# Designing a minibinder against UPF0102 protein DSY50_07810

The target was the bacterial UPF0102 protein DSY50_07810, possibly just one domain of it, and the binder was a helical protein of 92 residues.

Target sequence: MLSFTRTLKHDFSGSTVKAGKTGEDLAVQYLLKKKCVILQRNYRRRSGEIDIVVKDGLDLVFVEVKTRRSHSFGTPFEAVSLKKQRQISKVALVYLTEHNFHDQPIRFDVIAISVEGKKAHVELLKNAFEYCG

Starting design: MDELLREMEELARELRREGRRHGEPMRPNIQLGLVQLHVENGKNPAEPIKKFREYLERALREARNEEVKEMIRELIRLLEEFRREWERRRRQ

In silico complex, binder last:
Amino acid sequence: MLSFTRTLKHDFSGSTVKAGKTGEDLAVQYLLKKKCVILQRNYRRRSGEIDIVVKDGLDLVFVEVKTRRSHSFGTPFEAVSLKKQRQISKVALVYLTEHNFHDQPIRFDVIAISVEGKKAHVELLKNAFEYCG
Amino acid sequence: MDELLREMEELARELRREGRRHGEPMRPNIQLGLVQLHVENGKNPAEPIKKFREYLERALREARNEEVKEMIRELIRLLEEFRREWERRRRQ
């Protein structure tokens, strides 16, 4: 079992950001490269939105994608606000209910993407926060 | 019913904290969240209640710390009380 304090980093330094490609697209490619199965994108309900839902082994993972331009370079990777944590948690429960998941291991990850010209840097923060109900 | 849900919420948080402190991690607050979501949406919570009960019963069998066991037993009691009250109101 991996430690909850581990942070995975992956640099897409060789990637070229194409016109129209979003940070979410980059996050999806990162997750696919990590052997995750993409289950849902842009899952929207009244209580909010989850950017990406994936299966990572036994875990159902709810992913928040943060994208910033290089002018934000040097700013530490910021934690998701408590308000956003509650919003994501609520929408995650809606997802579990709609797909009839019970006793399913879940976790909440953040992918931070920094774009510098045509290159992107991708950081994964596993277990960025716990369910906040 | 709101008093029961609030009481269960508090106990679920405490159980999660105490389970973690004793090396017996649990997530009863997620299971309760599923019950609460059904109630909030006017949906029948019978299935998530059943699953939460099964979750707690497994946790009770596996628990080793007496304080954790007692919290699990109390949460089962509250959940059963909630289930009975919900049933009474739907039949009236």
């Amino acid at each position: 079992m991996l430690s909850f304090t581990r942070t995975l980093k992956h640099d897409f330094s060789g990637s070229t950001v194409k016109a129209g490609k979003t940070g979410e697209d980059l996050a999806v490619q990162y997750l696919l490269k990590k052997k995750c199965v993409i289950l849902q994108r842009n899952y929207r309900r009244r209580s909010g939105e989850i950017d990406i839902v994936v299966k990572d082994g036994l875990d159902l993972v709810f992913v928040e994608v943060k994208t910033r331009r290089s002018h934000s370079f040097g700013t530490p990777f910021e934690a998701v606000s408590l308000k956003k944590q509650r919003q994501i948690s609520k929408v995650a429960l809606v997802y579990l209910t709609e797909h009839n998941f019970h006793d399913q291991p879940i976790r909440f990850d953040v992918i931070a993407i920094s774009v510098e010209g045509k290159k992107a840097h991708v950081e994964l923060l596993k277990n960025a926060f716990e369910y906040c109900g | 019913m709101d008093e029961l849900l609030r009481e269960m919420e508090e106990l679920a948080r405490e159980l999660r904290r105490e389970g973690r402190r004793h090396g017996e991690p649990m997530r009863p607050n997620i299971q309760l969240g599923l019950v609460q979501l059904h109630v909030e949406n006017g949906k029948n919570p019978a299935e998530p209640i059943k699953k939460f009960r099964e979750y707690l019963e497994r946790a009770l069998r596996e628990a080793r710390n007496e304080e954790v066991k007692e919290m699990i037993r109390e949460l089962i009691r509250l959940l059963e009380e909630f289930r009975r009250e919900w049933e009474r109101r739907r039949r009236q």

The binder's helix 2 lay across a largely nonpolar surface. Its Asn29 and Ile30 met the target's Tyr131, with Ile30 also reaching Ile106. Further along, Leu34 rested on the target's Leu93 and Leu96, Leu37 on Leu93 and Val94, and His38 on Thr97.

Salt bridges surrounded this strip, joining the binder's Arg16 and Arg20 to the target's Glu130, Glu40 to Lys90, and Arg58 to Asp103. The binder's loop residue Arg27 hydrogen-bonded to the backbone of target Ile106, and its Lys51 leaned on target His102.

All structures and effects on binding described here came from a structure prediction model's assessment of the interface, and none was measured.

## Helix 2 and the loop before it

Design 1 paired N29T with I30V and scored above the starting design, becoming the running best. The new threonine still touched the target's Tyr131, and the valine kept both Ile106 and Tyr131. Binder Arg16 gained a hydrogen bond to the Tyr131 backbone. The compact side chains may have let the binder settle closer, though neither swap could be credited alone.

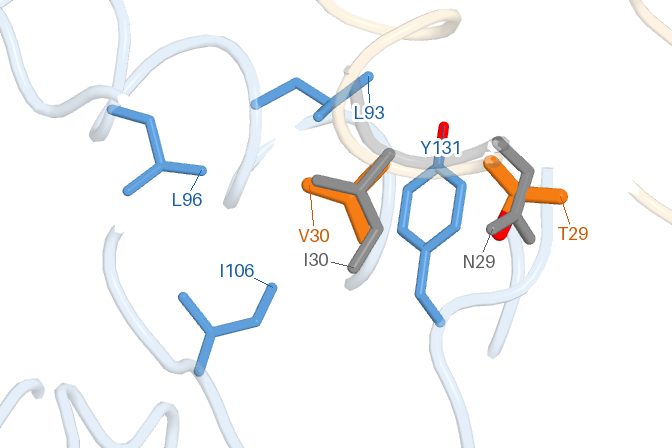
I30V and N29T near target Leu93, Leu96, Ile106 and Tyr131, with old side chains gray, new ones orange and target residues blue. These views use one predicted model apiece and draw its polar contacts as dashes; the discussion ignores those that don't recur across predictions.

Design 2 carried L34V alone, and predicted binding was sharply reduced. Leucine had reached the target's Leu93 and Leu96, but with valine the model could not place the binder reliably. Valine is just as nonpolar in character but a carbon shorter, which suggested that this site needed enough bulk to fill it.

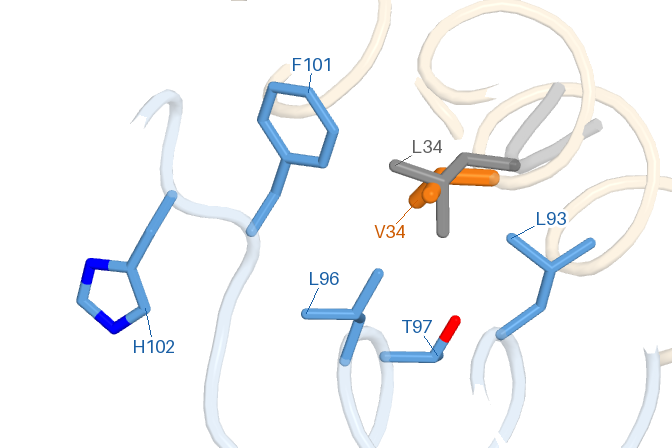
L34V beside target Leu93, Leu96, Thr97, Phe101 and His102.

With Q31M, design 3 was more likely to bind, by the model, and the swap was kept. In helix 2, glutamine had grazed the target's Asp103, and methionine grazed both Asp103 and His102. Binder Arg27 also gained a salt bridge to Asp103. The flexible, nonpolar side chain may have helped seat this target loop, although its own contacts were light.

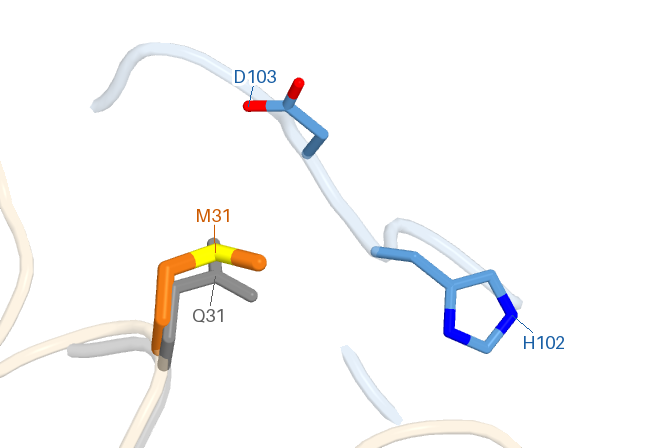
Q31M next to target His102 and Asp103.

Design 4 combined R13Q, R27E and T29A, and computed binding went down steeply. Arg27 had bridged to the target's Asp103, lain against Pro105 and hydrogen-bonded to the Gln104 backbone; glutamate held none of these. Gln13 lost a faint touch on target Gly133. Ala29 still met target Tyr131, but binder Arg16 lost its bond to that backbone. Reversing a charge beside an aspartate was the likeliest cause.

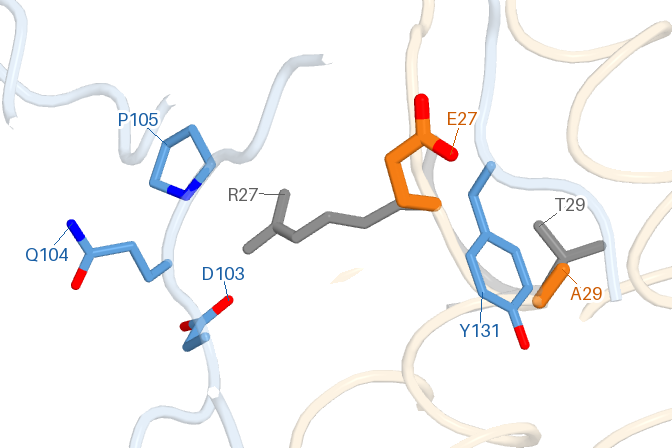
R27E and T29A with target Asp103, Gln104, Pro105 and Tyr131.

## The end of helix 2 and the face of helix 3

In design 5, H38N and E40S together were expected to hurt. His38 had brushed the target's Thr97 and Glu40 had paired with Lys90, while neither replacement kept a stable contact. Binder Leu37 also slipped off Lys90. The smaller polar residues probably lacked the reach, and serine the charge, to hold this end of the helix.

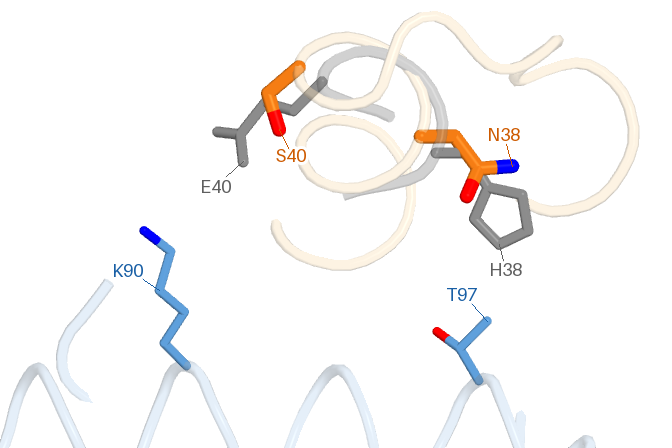
E40S and H38N near target Lys90 and Thr97.

Design 6 made two swaps in helix 3, E47Q and R58F, and scored far below the running best. Position 47 had no lasting contact before or after. Arg58 had formed a salt bridge with the target's Asp103, and phenylalanine, which has no charge to offer, found no partner. That loss was the most evident explanation.

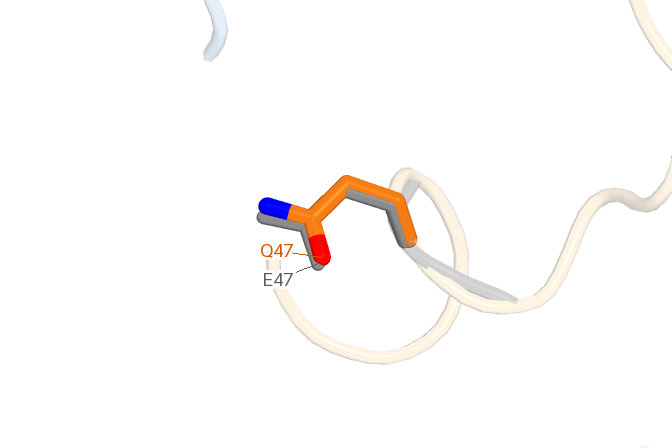
E47Q, with the old binder laid onto the new pose and no target residue close enough to draw.

L34P and R58Y made design 7 much less likely to bind, by the model, which found no dependable pose. The swaps removed the leucine that had met target Leu93 and Leu96 and the arginine that had paired with Asp103. Proline also tends to break a helix from within, so either change could have contributed.

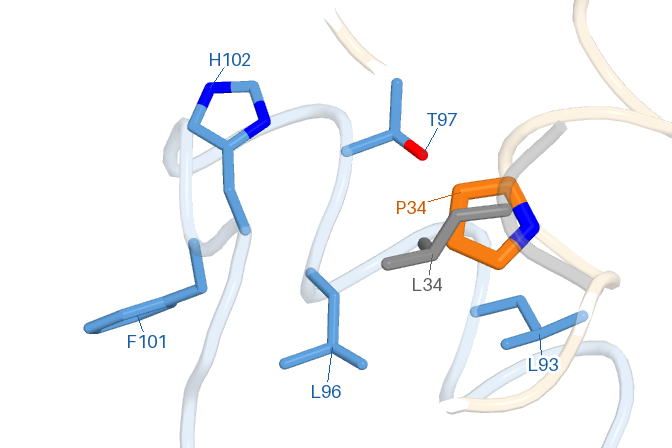
L34P laid onto the earlier design's pose, beside target Leu93, Leu96, Thr97, Phe101 and His102.

Design 8 had the single swap L37Q, and predicted binding was greatly reduced. Leucine had covered the target's Lys90, Leu93 and Val94. Glutamine kept the latter two and added a hydrogen bond to Thr97, while binder Glu40 lost its bridge to Lys90. The new bond apparently could not repay the cost of setting a polar amide against nonpolar side chains.

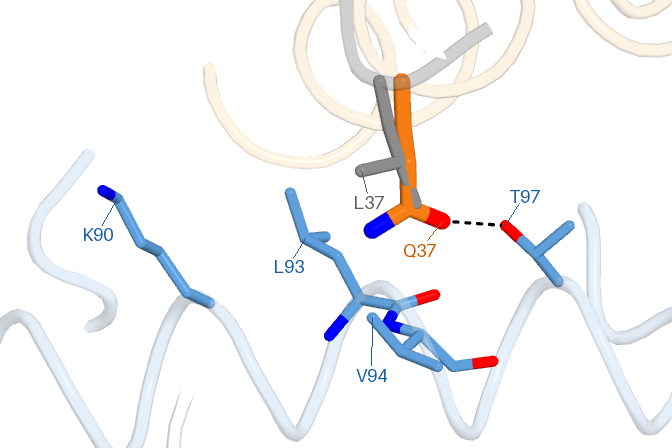
L37Q among target Lys90, Leu93, Val94 and Thr97.

## Positions away from the contact surface

Design 9 introduced R91G near the end of helix 4, leaving predicted binding essentially unchanged. Neither arginine nor glycine engaged the target there, and the swap was not carried forward.

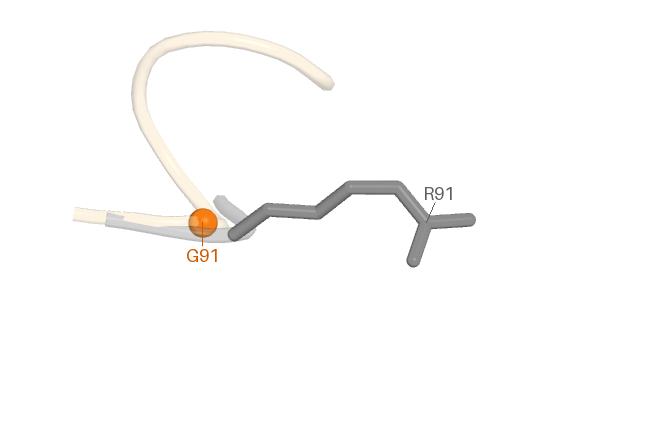
R91G, with no target residue near enough to show.

For design 10, with D2E and P28G, computed binding went up, making it the running best. Neither position held the target before or after, yet binder His38 settled onto target Thr97 and binder Glu47 onto His102. Glycine at the start of helix 2 may have let the helix shift, but the contacts did not establish the cause.

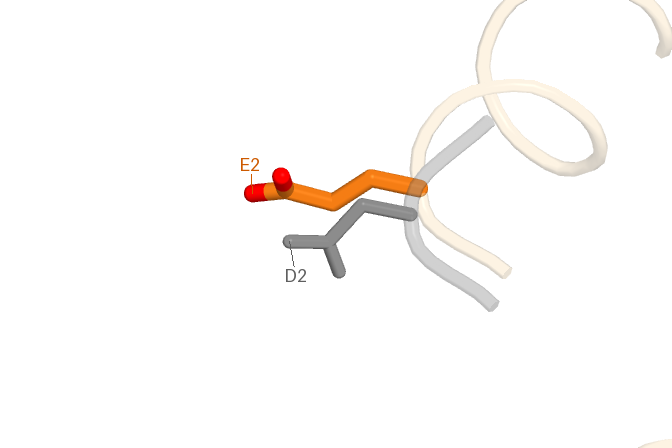
D2E, with no target residue within drawing range.

## The acidic flanks and the central strip

Design 11 brought together R27H, M31F and L37V, and scored well below the running best. His27 gave up arginine's hold on the target's Asp103 and Pro105 and only skimmed Glu130. Phe31 met Asp103 more lightly than methionine had, and Val37 kept Leu93 but traded Val94 for Thr97. Binder Lys51 picked up a bridge to Asp103, but Arg16 lost its bridge to Glu130, Thr29 left Tyr131 and Leu34 left His102. The losses were too widespread to pin on one swap.

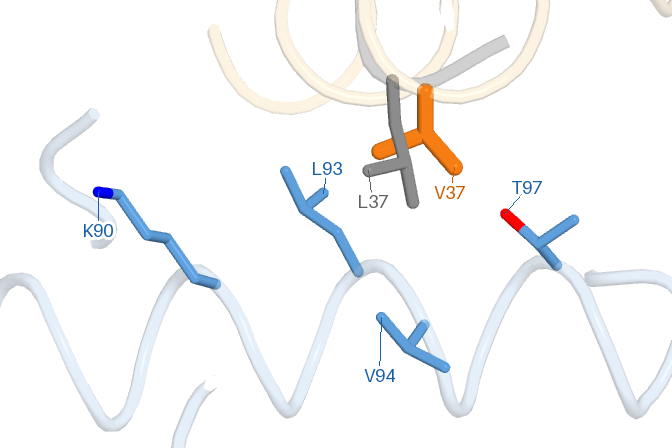
L37V with target Lys90, Leu93, Val94 and Thr97.

The swaps in design 12, R20V and Y55K, were expected to hurt badly. Valine erased helix 1's bridge from position 20 to the target's Glu130. In helix 3, Lys55 turned tyrosine's glancing contact with target Asp103 into a salt bridge, but binder Arg27 and Arg58 both lost theirs, and Arg27 left Pro105. The lysine may simply have displaced the aspartate's existing partners.

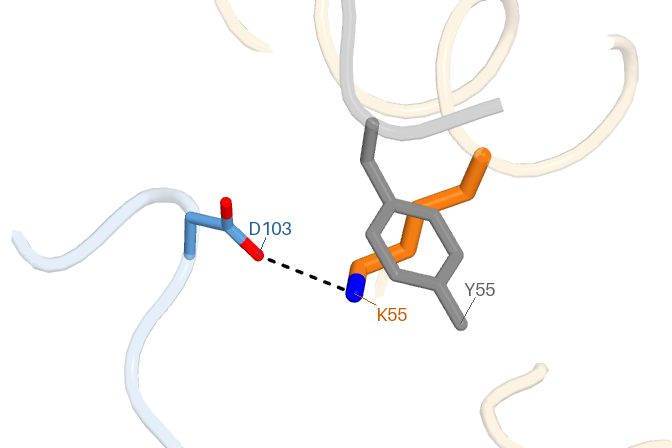
Y55K beside target Asp103.

Design 13 carried E24Q, L34I and H38L; predicted binding was improved, and it became the running best. Leu34 had touched the target's Leu93, Leu96 and His102, whereas isoleucine sat on Leu96 and Thr97. Leu38 took over histidine's contact with Thr97, and loop position 24 stayed clear of the target. Binder Arg27 gained target Gln104, and binder Pro48 gained His102. Nonpolar cover for the Thr97 methyl group may have helped, though no swap was isolated. Isoleucine branches like valine but is as large as leucine, supporting size as the issue at position 34.

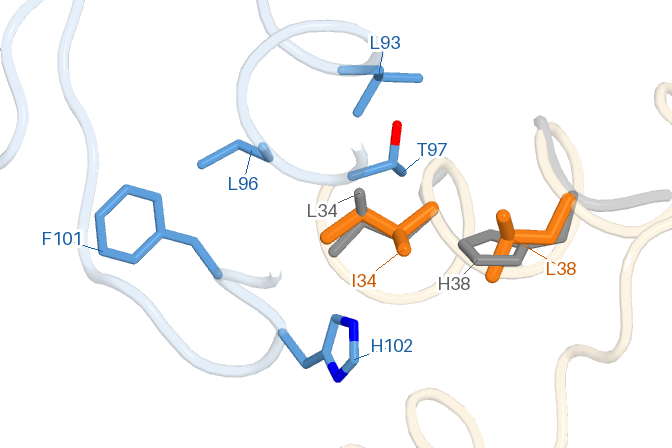
L34I and H38L against target Leu93, Leu96, Thr97, Phe101 and His102.

With E47Q and R58Y in design 14, computed binding went down. Gln47 retained only a trace of glutamate's contact with the target's His102, and Tyr58 abandoned the bridge to Asp103. Binder Arg27 came away from target Gln104 and Pro105, and Arg16 lay less closely against Glu130. As in design 6, an aromatic ring seemed a poor substitute for Arg58, although E47Q accompanied it both times.

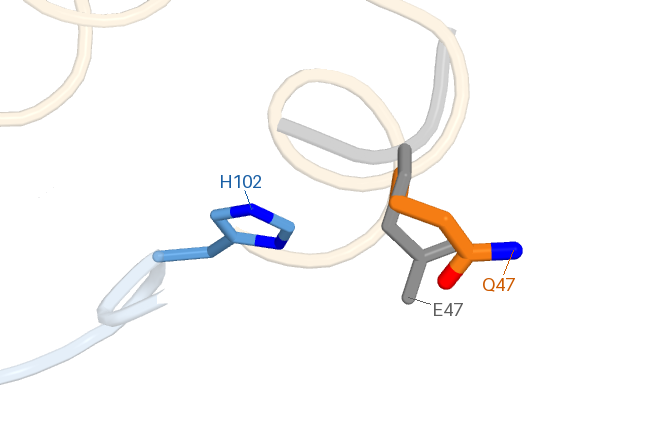
E47Q next to target His102.

Design 15, with V30T and I34M, was far less likely to bind, by the model. Threonine kept the target's Tyr131 but lost Ile106. Methionine kept Leu96 and Thr97 and extended to Phe101 and His102. Binder Arg13 lost its bond to the target's Gly133 backbone, and Arg16 moved from Glu130 toward Tyr131 as Arg27 bridged to Glu130. A hydroxyl at a nonpolar site, or a longer side chain nudging the helix, could have caused this rearrangement.

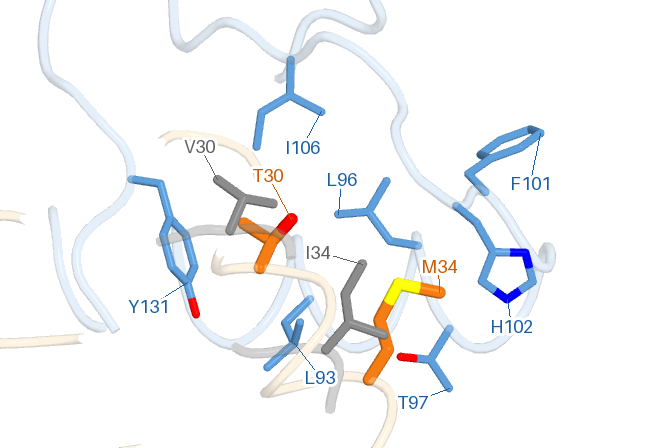
I34M and V30T with target Leu93, Leu96, Thr97, Phe101, His102, Ile106 and Tyr131.

Design 16 joined L37Q to P48S and fell far below the running best in score, with the binder's placement left uncertain. Leu37 had covered the target's Leu93, Val94 and Thr97, and Pro48 had rested on His102. Glutamine alone had been costly in design 8, so it probably explained much of this result.

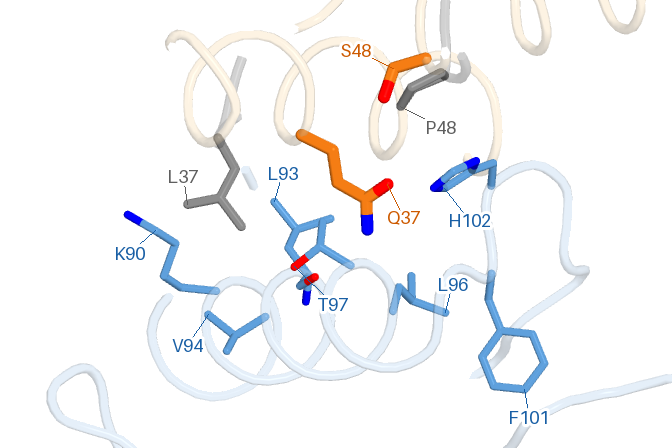
L37Q and P48S laid onto the earlier design's pose, near target Lys90, Leu93, Val94, Leu96, Thr97 and His102.

In design 17, M31Q and Y55V reduced predicted binding markedly. Gln31 left the target's Asp103 for His102, hydrogen-bonding to its backbone, while Val55 grazed Asp103 as tyrosine had. Binder Lys51 moved against Asp103, but the bridges from Arg27 to Asp103 and from Arg16 to Glu130 disappeared. This echoed design 3, suggesting that Met31 supported the Arg27 bridge.

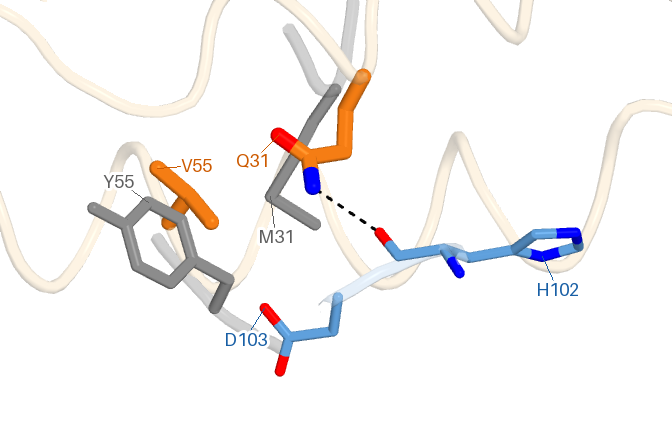
M31Q and Y55V beside target His102 and Asp103.

Design 18 paired R20L with I34A, and computed binding dropped heavily, leaving no trustworthy pose. Leucine could not replace arginine's charge at the target's Glu130, and alanine was presumably too short to reach Leu96 and Thr97 as isoleucine had.

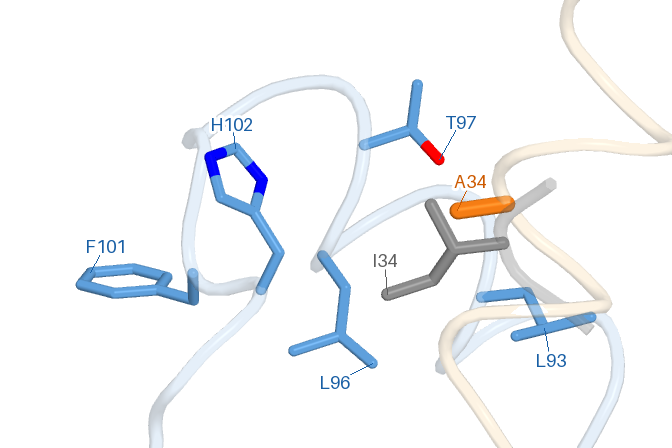
I34A near target Leu93, Leu96, Thr97, Phe101 and His102.

## The resulting interface

Design 13 was the best overall, scoring far above the start with a confidently predicted interface. It had accumulated D2E, E24Q, P28G, N29T, I30V, Q31M, L34I and H38L.

Final design: MEELLREMEELARELRREGRRHGQPMRGTVMLGIVQLLVENGKNPAEPIKKFREYLERALREARNEEVKEMIRELIRLLEEFRREWERRRRQ

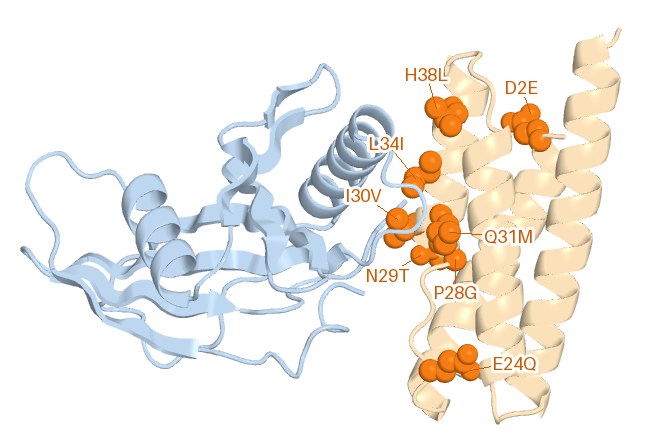
The whole final complex, with the target pale blue, the binder pale orange and side chains that differ from the start as orange spheres.

The predictions favored a nonpolar face on the binder's helix 2. They preferred leucine or isoleucine at 34 by the target's Leu96, and leucine at 37 over Leu93 and Val94, the two positions where single swaps were most costly. Thr29 and Val30 at the target's Tyr131, Met31 by Asp103 and Leu38 on Thr97 completed that face, although of these only Met31 was tested alone.

Around it, the predictions favored arginines facing the target's acids: binder positions 16 and 20 at Glu130, and 27 and 58 at Asp103. Binder Glu47, Pro48 and Lys51 lined target His102. The evidence for these positions came from combined swaps and was less certain.

The changes to avoid, by the model, were a smaller side chain at binder position 34, a polar one at 37, and probably the loss of any of those arginines. An added hydrogen bond or salt bridge did not rescue predicted binding when established contacts were lost with it.